The target is cytochrome c6 from Synechococcus elongatus: ADLANGAKVFSGNCAACHMGGGNVVMANKTLKKEALEQFGMYSEDAIIYQVQHGKNAMPAFAGRLTDEQIQDVAAYVLDQAAKGWAG

The starting design is a minibinder of 73 residues: SQFGWLYNALMRIRTPLNFYNAFKRVKREFAKMSKKERKELKKFAKELAKLPGLNFLQIMFVEVLLGFIDDNQ

Predicted structure:
Amino acid sequence: ADLANGAKVFSGNCAACHMGGGNVVMANKTLKKEALEQFGMYSEDAIIYQVQHGKNAMPAFAGRLTDEQIQDVAAYVLDQAAKGWAG
Amino acid sequence: SQFGWLYNALMRIRTPLNFYNAFKRVKREFAKMSKKERKELKKFAKELAKLPGLNFLQIMFVEVLLGFIDDNQ
């Protein structure tokens, strides 16, 4: 996975709601490692699925982002979660 | 109307930061609203979805807003 591309995809598409690993819509369902673990989302496959299909207020990105972009952003999210969103 | 602030905030969305800040304001206002006002907000948001010429972030904002209202009825 290309983490630089994942960061670019995140900045353009995800940061609207998830800036800094947060969640402006549902404040407790952040992208921080602890929250991802709590909600069963601390895996690449789980993040890919949710980005593809959406959930509740989160829109589906299949058809808006390529499969490669989705794979790269999922890897980026996990990398940042492991680092505490420190960069 | 009472939701002119929302129309104005929507029209100014050009960046992810604009989106983020606009949605924070929506949540703050939504928390103050009665059940009747929330229904009126939903009707207004549906009209916003019909506006021509919205950019990608504006379209997504309205989608997310409608989902948020439905989740918090």
């Amino acid at each position: 996975a290309d983490l630089a591309n994942g960061a670019k995809v995140f900045s353009g598409n995800c940061a609207a709601c998830h800036m800094g690993g947060g969640n402006v819509v549902m404040a407790n369902k952040t992208l921080k490692k602890e929250a991802l673990e709590q909600f069963g989302m601390y895996s690449e496959d789980a993040i890919i699925y949710q980005v593809q299909h959406g959930k509740n207020a989160m829109p589906a990105f299949a058809g808006r982002l390529t499969d490669e972009q989705i794979q790269d952003v999922a890897a980026y999210v996990l990398d940042q979660a492991a680092k505490g969103w420190a960069g | 109307s009472q939701f002119g602030w929302l129309y104005n905030a929507l029209m100014r969305i050009r960046t992810p930061l604009n989106f983020y800040n606009a949605f924070k304001r929506v949540k703050r206002e939504f928390a103050k609203m009665s059940k009747k006002e929330r229904k009126e907000l939903k009707k207004f948001a549906k009209e916003l979805a019909k506006l021509p010429g919205l950019n990608f972030l504006q379209i997504m904002f309205v989608e997310v807003l409608l989902g948020f209202i439905d989740d918090n009825q």

The site on the target combines helical residues (S11 to N13, A15 to C17) with loop residues (M19, V24, V25, N56, A57, P59, F61 and R64). The binder meets it with helices 2 and 4. Every structure and binding outcome here is computed, and none is measured.

Trial 1. Binder Y20, in helix 2, rests against target A16, M19 and V24. How would you rate the substitution Y20L for binding?

Result: Neutral, by prediction, so it is not kept. Leucine still meets target M19 and V24 but loses A16. Elsewhere some contacts fade and others appear, including a hydrogen bond from binder D71 to target N56. The tyrosine ring seems dispensable.

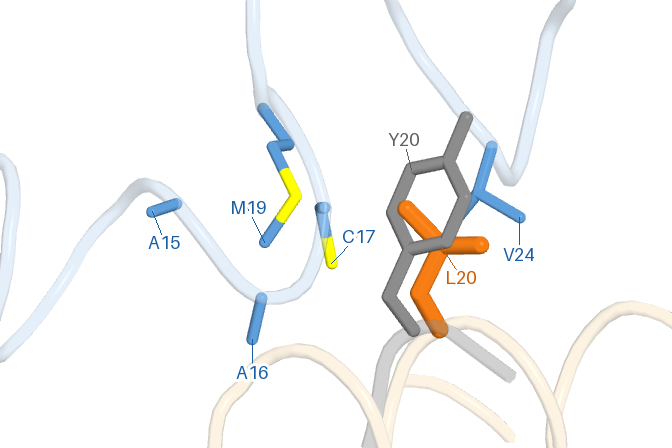
Y20L near target A16, M19 and V24, with the old side chain gray, the new one orange and target residues blue. In every panel, a dashed line is a polar contact in that particular model; the description keeps to bonds found in a majority of the models.

Trial 2. Binder Q2, in a loop, has no lasting target contact. Binder F23, in helix 2, touches target V24 and V25, while binder F56, in helix 4, grazes target G12, N13, F61 and R64. Do Q2R, F23M and F56Y together compromise binding?

Result: They don't; they strengthen predicted binding, and all three carry forward. Binder Y56 lies against target N13 and R64 and hydrogen-bonds to N13. Binder R2 makes no regular contact, and M23 keeps only target V24. The added hydroxyl plausibly anchors the ring, though this trial cannot separate the three substitutions.

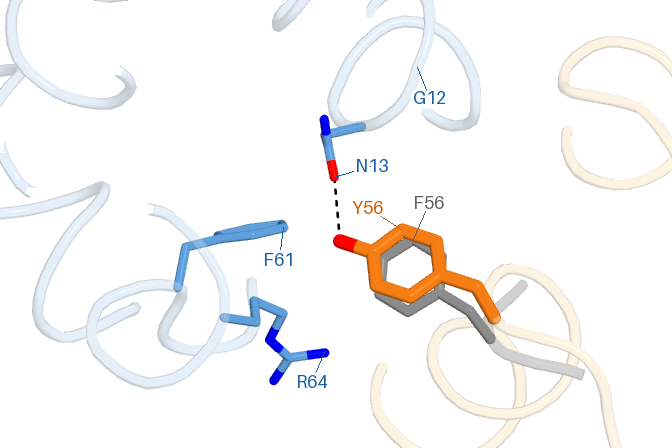
F56Y with target G12, N13, F61 and R64.

Trial 3. Binder A31, in helix 2, does not consistently touch the target. Does A31K sacrifice binding strength?

Result: No, predicted strength is preserved, but the best design so far stays unchanged. Lysine finds no partner either, which probably explains the small effect, although binder K24 loses target V24 and binder M60 loses target P59.

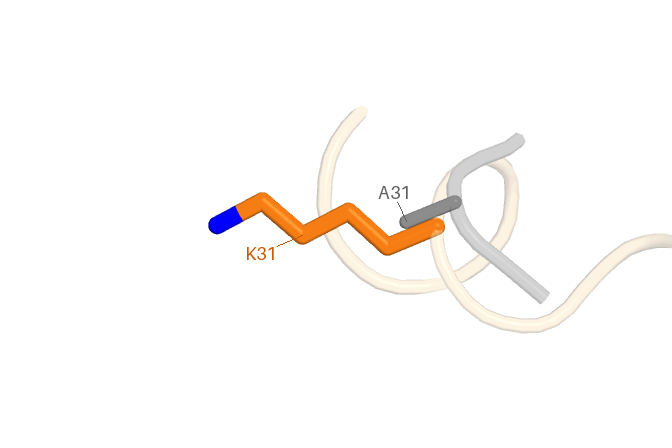
A31K, with no target residue near enough to draw.

Trial 4. Binder M23 touches only target V24. Does binding get worse or better with the reversal M23F?

Result: Better, as modelled, and this becomes the best design so far. Phenylalanine again spans target V24 and V25, and its rigid, flat ring may suit the valines better than flexible methionine does. The gain in trial 2 therefore probably comes from Q2R or F56Y, with the contacts pointing to F56Y.

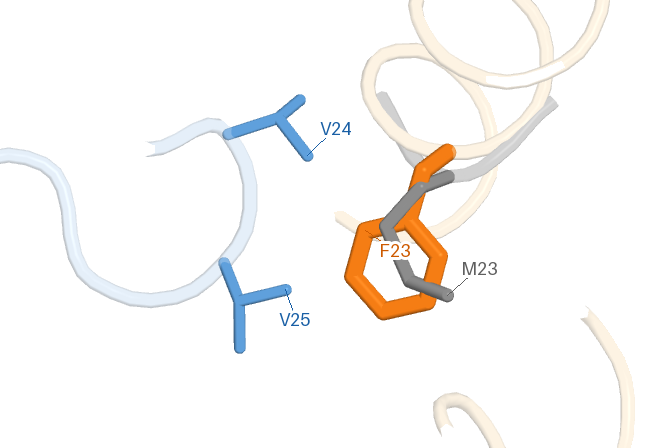
M23F beside target V24 and V25.

Trial 5. Binder F23 covers both target valines, and binder Y56 engages target N13 and R64. Are F23M and Y56K together expected to increase affinity?

Result: No; a large decrease is expected, and neither is kept. Binder K56 still hydrogen-bonds to target N13 but loses the packing against it and R64. Binder M23 loses target V25, and binder Y20 and K24 also shed contacts. Methionine probably explains part of the drop. Lysine may add to it by removing the ring and placing a positive charge near target R64.

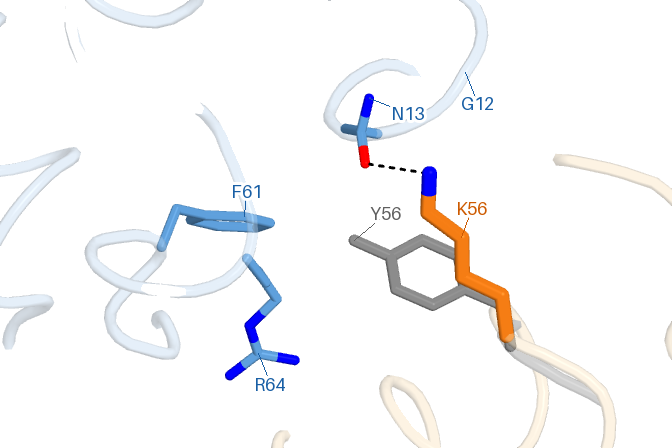
Y56K with target G12, N13, F61 and R64.

Trial 6. In helix 2, binder F19 sits on target A16 and C17, and binder K27 hydrogen-bonds to the backbone of target V24 and V25 while leaning on V25. Binder Y56 meets target N13 and R64. Does a variant with F19L, K27I and Y56F outperform the best design so far?

Result: No; it is predicted to underperform badly and is set aside. The binder cannot be placed reliably, so its new contacts are unknown. Isoleucine and phenylalanine cannot make the side-chain hydrogen bonds of the residues they replace, and leucine lacks a ring. Any of these losses could contribute.

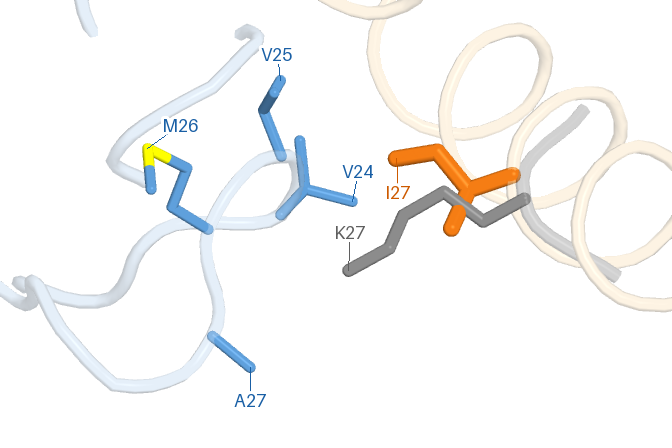
K27I near target V24, V25, M26 and A27.

Trial 7. Along helix 2, binder P16 touches target A15 and A16, binder Y20 touches target A16, M19 and V24, and binder K24 touches target V24. How would you rate P16D, Y20A and K24R together?

Result: Neutral for predicted binding, and the set is not adopted. Aspartate keeps proline's partners, alanine only brushes the target, and arginine has no stable contact. Binder L17, F23 and K27 lose some packing, while binder E63 gains target P59. The three replaced side chains appear nonessential, although opposing effects could cancel.

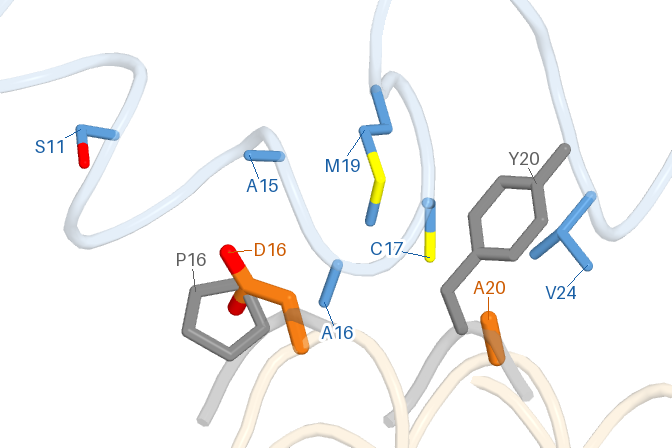
P16D and Y20A near target A15, A16, M19 and V24.

Trial 8. Binder P16 lies on target A15 and A16, next to binder F19 on target A16 and C17. Do P16Q and F19I compromise binding?

Result: Yes, predicted binding is severely compromised, and the pair is dropped. Glutamine hydrogen-bonds to the backbone of target G12 and A16, but isoleucine no longer reaches target C17, and binder K27 loses its bond to target V25. New hydrogen bonds need not mean a better interface. Losing the ring at 19 is a plausible cause, though glutamine may share the blame.

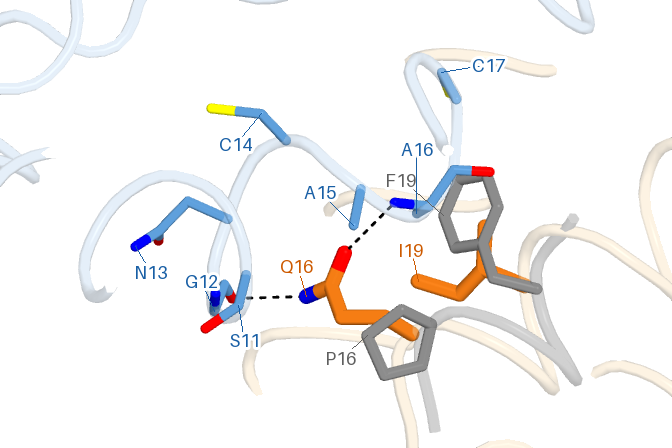
P16Q and F19I beside target S11 through C17.

Trial 9. Binder L17, in helix 2, leans on target M19. Does L17K sacrifice binding strength?

Result: No, computed strength is preserved, and the best design so far keeps its leucine. Lysine only skims target M19, and binder D71 loses a hydrogen bond to the backbone of target A57. The contact with target M19 seems to contribute little.

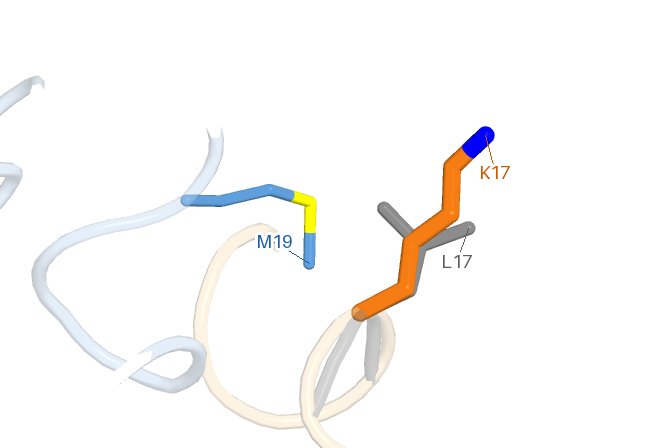
L17K beside target M19.

Trial 10. Binder Y20 contacts target A16, M19 and V24, whereas binder A31 has no regular partner. Does binding get worse or better with Y20A and A31K?

Result: Slightly better, by prediction, and both carry forward. Binder A20 just grazes target A16 and V24, and binder K31 stays unengaged. Binder L17 and K27 lose their packing on target M19 and V25, respectively. The contacts do not explain the gain. A31K alone is neutral in trial 3, which hints at Y20A, but that comparison uses an earlier design.

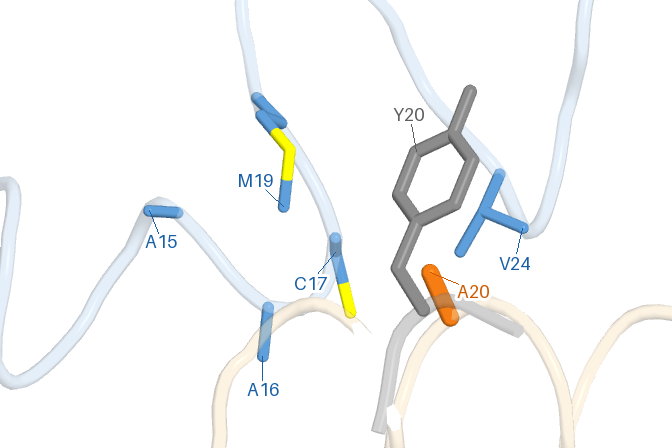
Y20A near target A16, M19 and V24.

Trial 11. Binder F19 covers target A16 and C17, and binder K27 still bonds to the backbone of target V24 and V25. Are F19L and K27E expected to increase affinity?

Result: No; a steep decrease is expected, and both are discarded. The prediction settles on no trustworthy binding position. Glutamate cannot donate hydrogen bonds to backbone carbonyls as lysine can, and leucine may cover the target's helix less well. As in trial 6, positions 19 and 27 change together, so their shares remain unresolved.

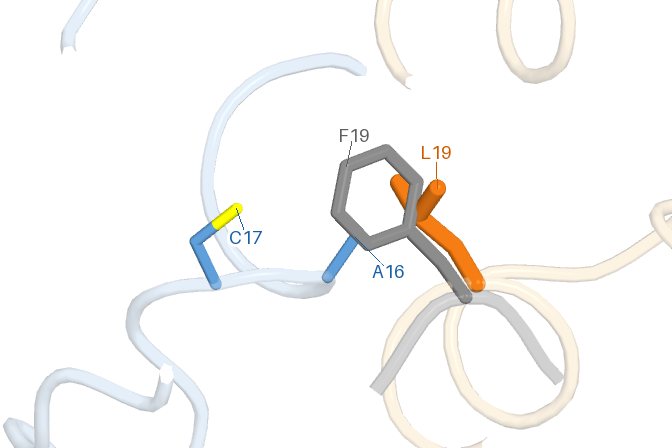
F19L beside target A16 and C17.

Trial 12. Binder P16 touches target A15 and A16, and binder M60, in helix 4, nestles against target P59 and F61. Does a variant with P16I and M60I outperform the best design so far?

Result: No; its modelled binding falls far short, and it is not kept. Both isoleucines retain the old partners, but binder Y56 loses packing on target N13, binder K24 loses target V24, and binder D71 loses its hydrogen bond to target N56. Binder E63 and F68 gain contacts. Isoleucine branches close to the backbone and may shift how the helices sit, at either position or both.

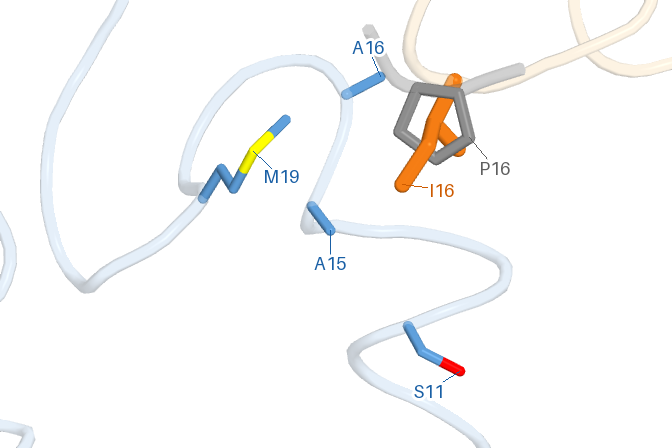
P16I with target S11, A15, A16 and M19.

Trial 13. Binder F23 now touches only target V25, and binder G53, in a loop, has no persistent contact. How would you rate F23M with G53D?

Result: Harmful to predicted binding, so neither carries forward. Methionine reaches both target valines, binder K27 regains packing on target V25, and aspartate finds no partner. These contacts do not account for the decline. It fits the preference for phenylalanine in trial 4, though replacing a loop glycine could also carry a cost.

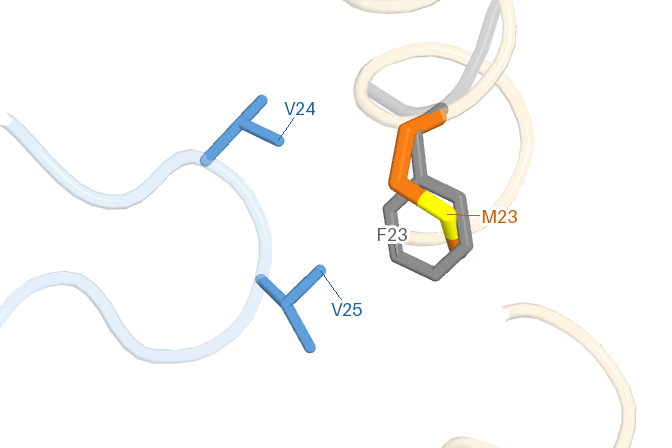
F23M beside target V24 and V25.

Trial 14. Binder P16 rests on target A15 and A16. Does P16A compromise binding?

Result: No, predicted binding is intact, but without a gain proline stays. The new alanine touches the same target residues, suggesting that a small side chain is enough here.

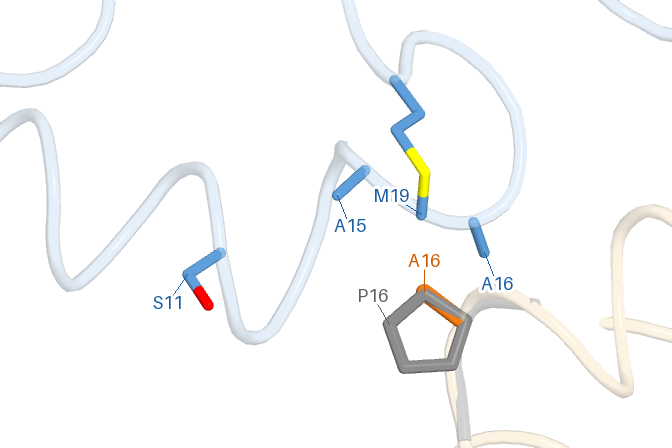
Binder substitution P16A with target S11, A15, A16 and M19.

The best design overall comes from trial 10. It carries Q2R, Y20A, A31K and F56Y, has a confidently modelled interface, and is predicted to bind far better than the start.

Its sequence is: SRFGWLYNALMRIRTPLNFANAFKRVKREFKKMSKKERKELKKFAKELAKLPGLNYLQIMFVEVLLGFIDDNQ

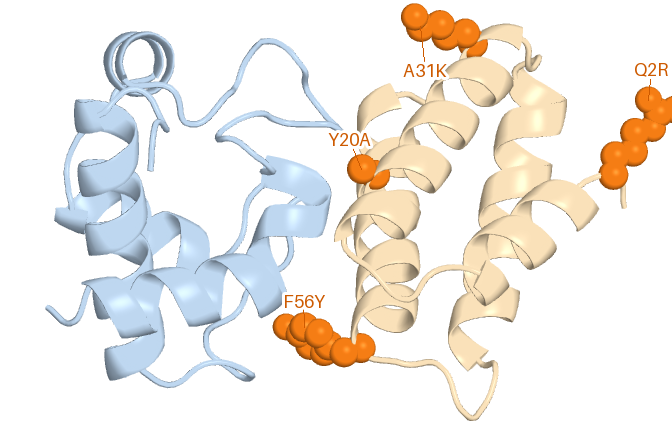
The final complex, with the target pale blue, the binder pale orange and side chains that differ from the start as orange spheres.

The predictions favor a binder whose helix 2 offers phenylalanine at 19 against target A16 and C17, phenylalanine at 23 by the target valines, and a hydrogen-bond donor such as lysine at 27 for their backbone. Of these, only position 23 is tested alone. In helix 4 they favor tyrosine at 56, which combines packing with a hydrogen bond to target N13, and possibly unbranched methionine at 60 against target P59 and F61. Binder E63 forms a salt bridge with target R64, binder V64 touches target P59, and binder D71 bonds to target N56 and A57, though none of these three is varied.

Binder positions 17, 20, 24 and 31 appear tolerant, with alanine sufficient at 20, and position 16 accepts alanine and probably aspartate. The predictions argue against methionine at 23, and against combinations that remove the ring at 19 or the donor at 27, put lysine at 56, or place isoleucine at both 16 and 60.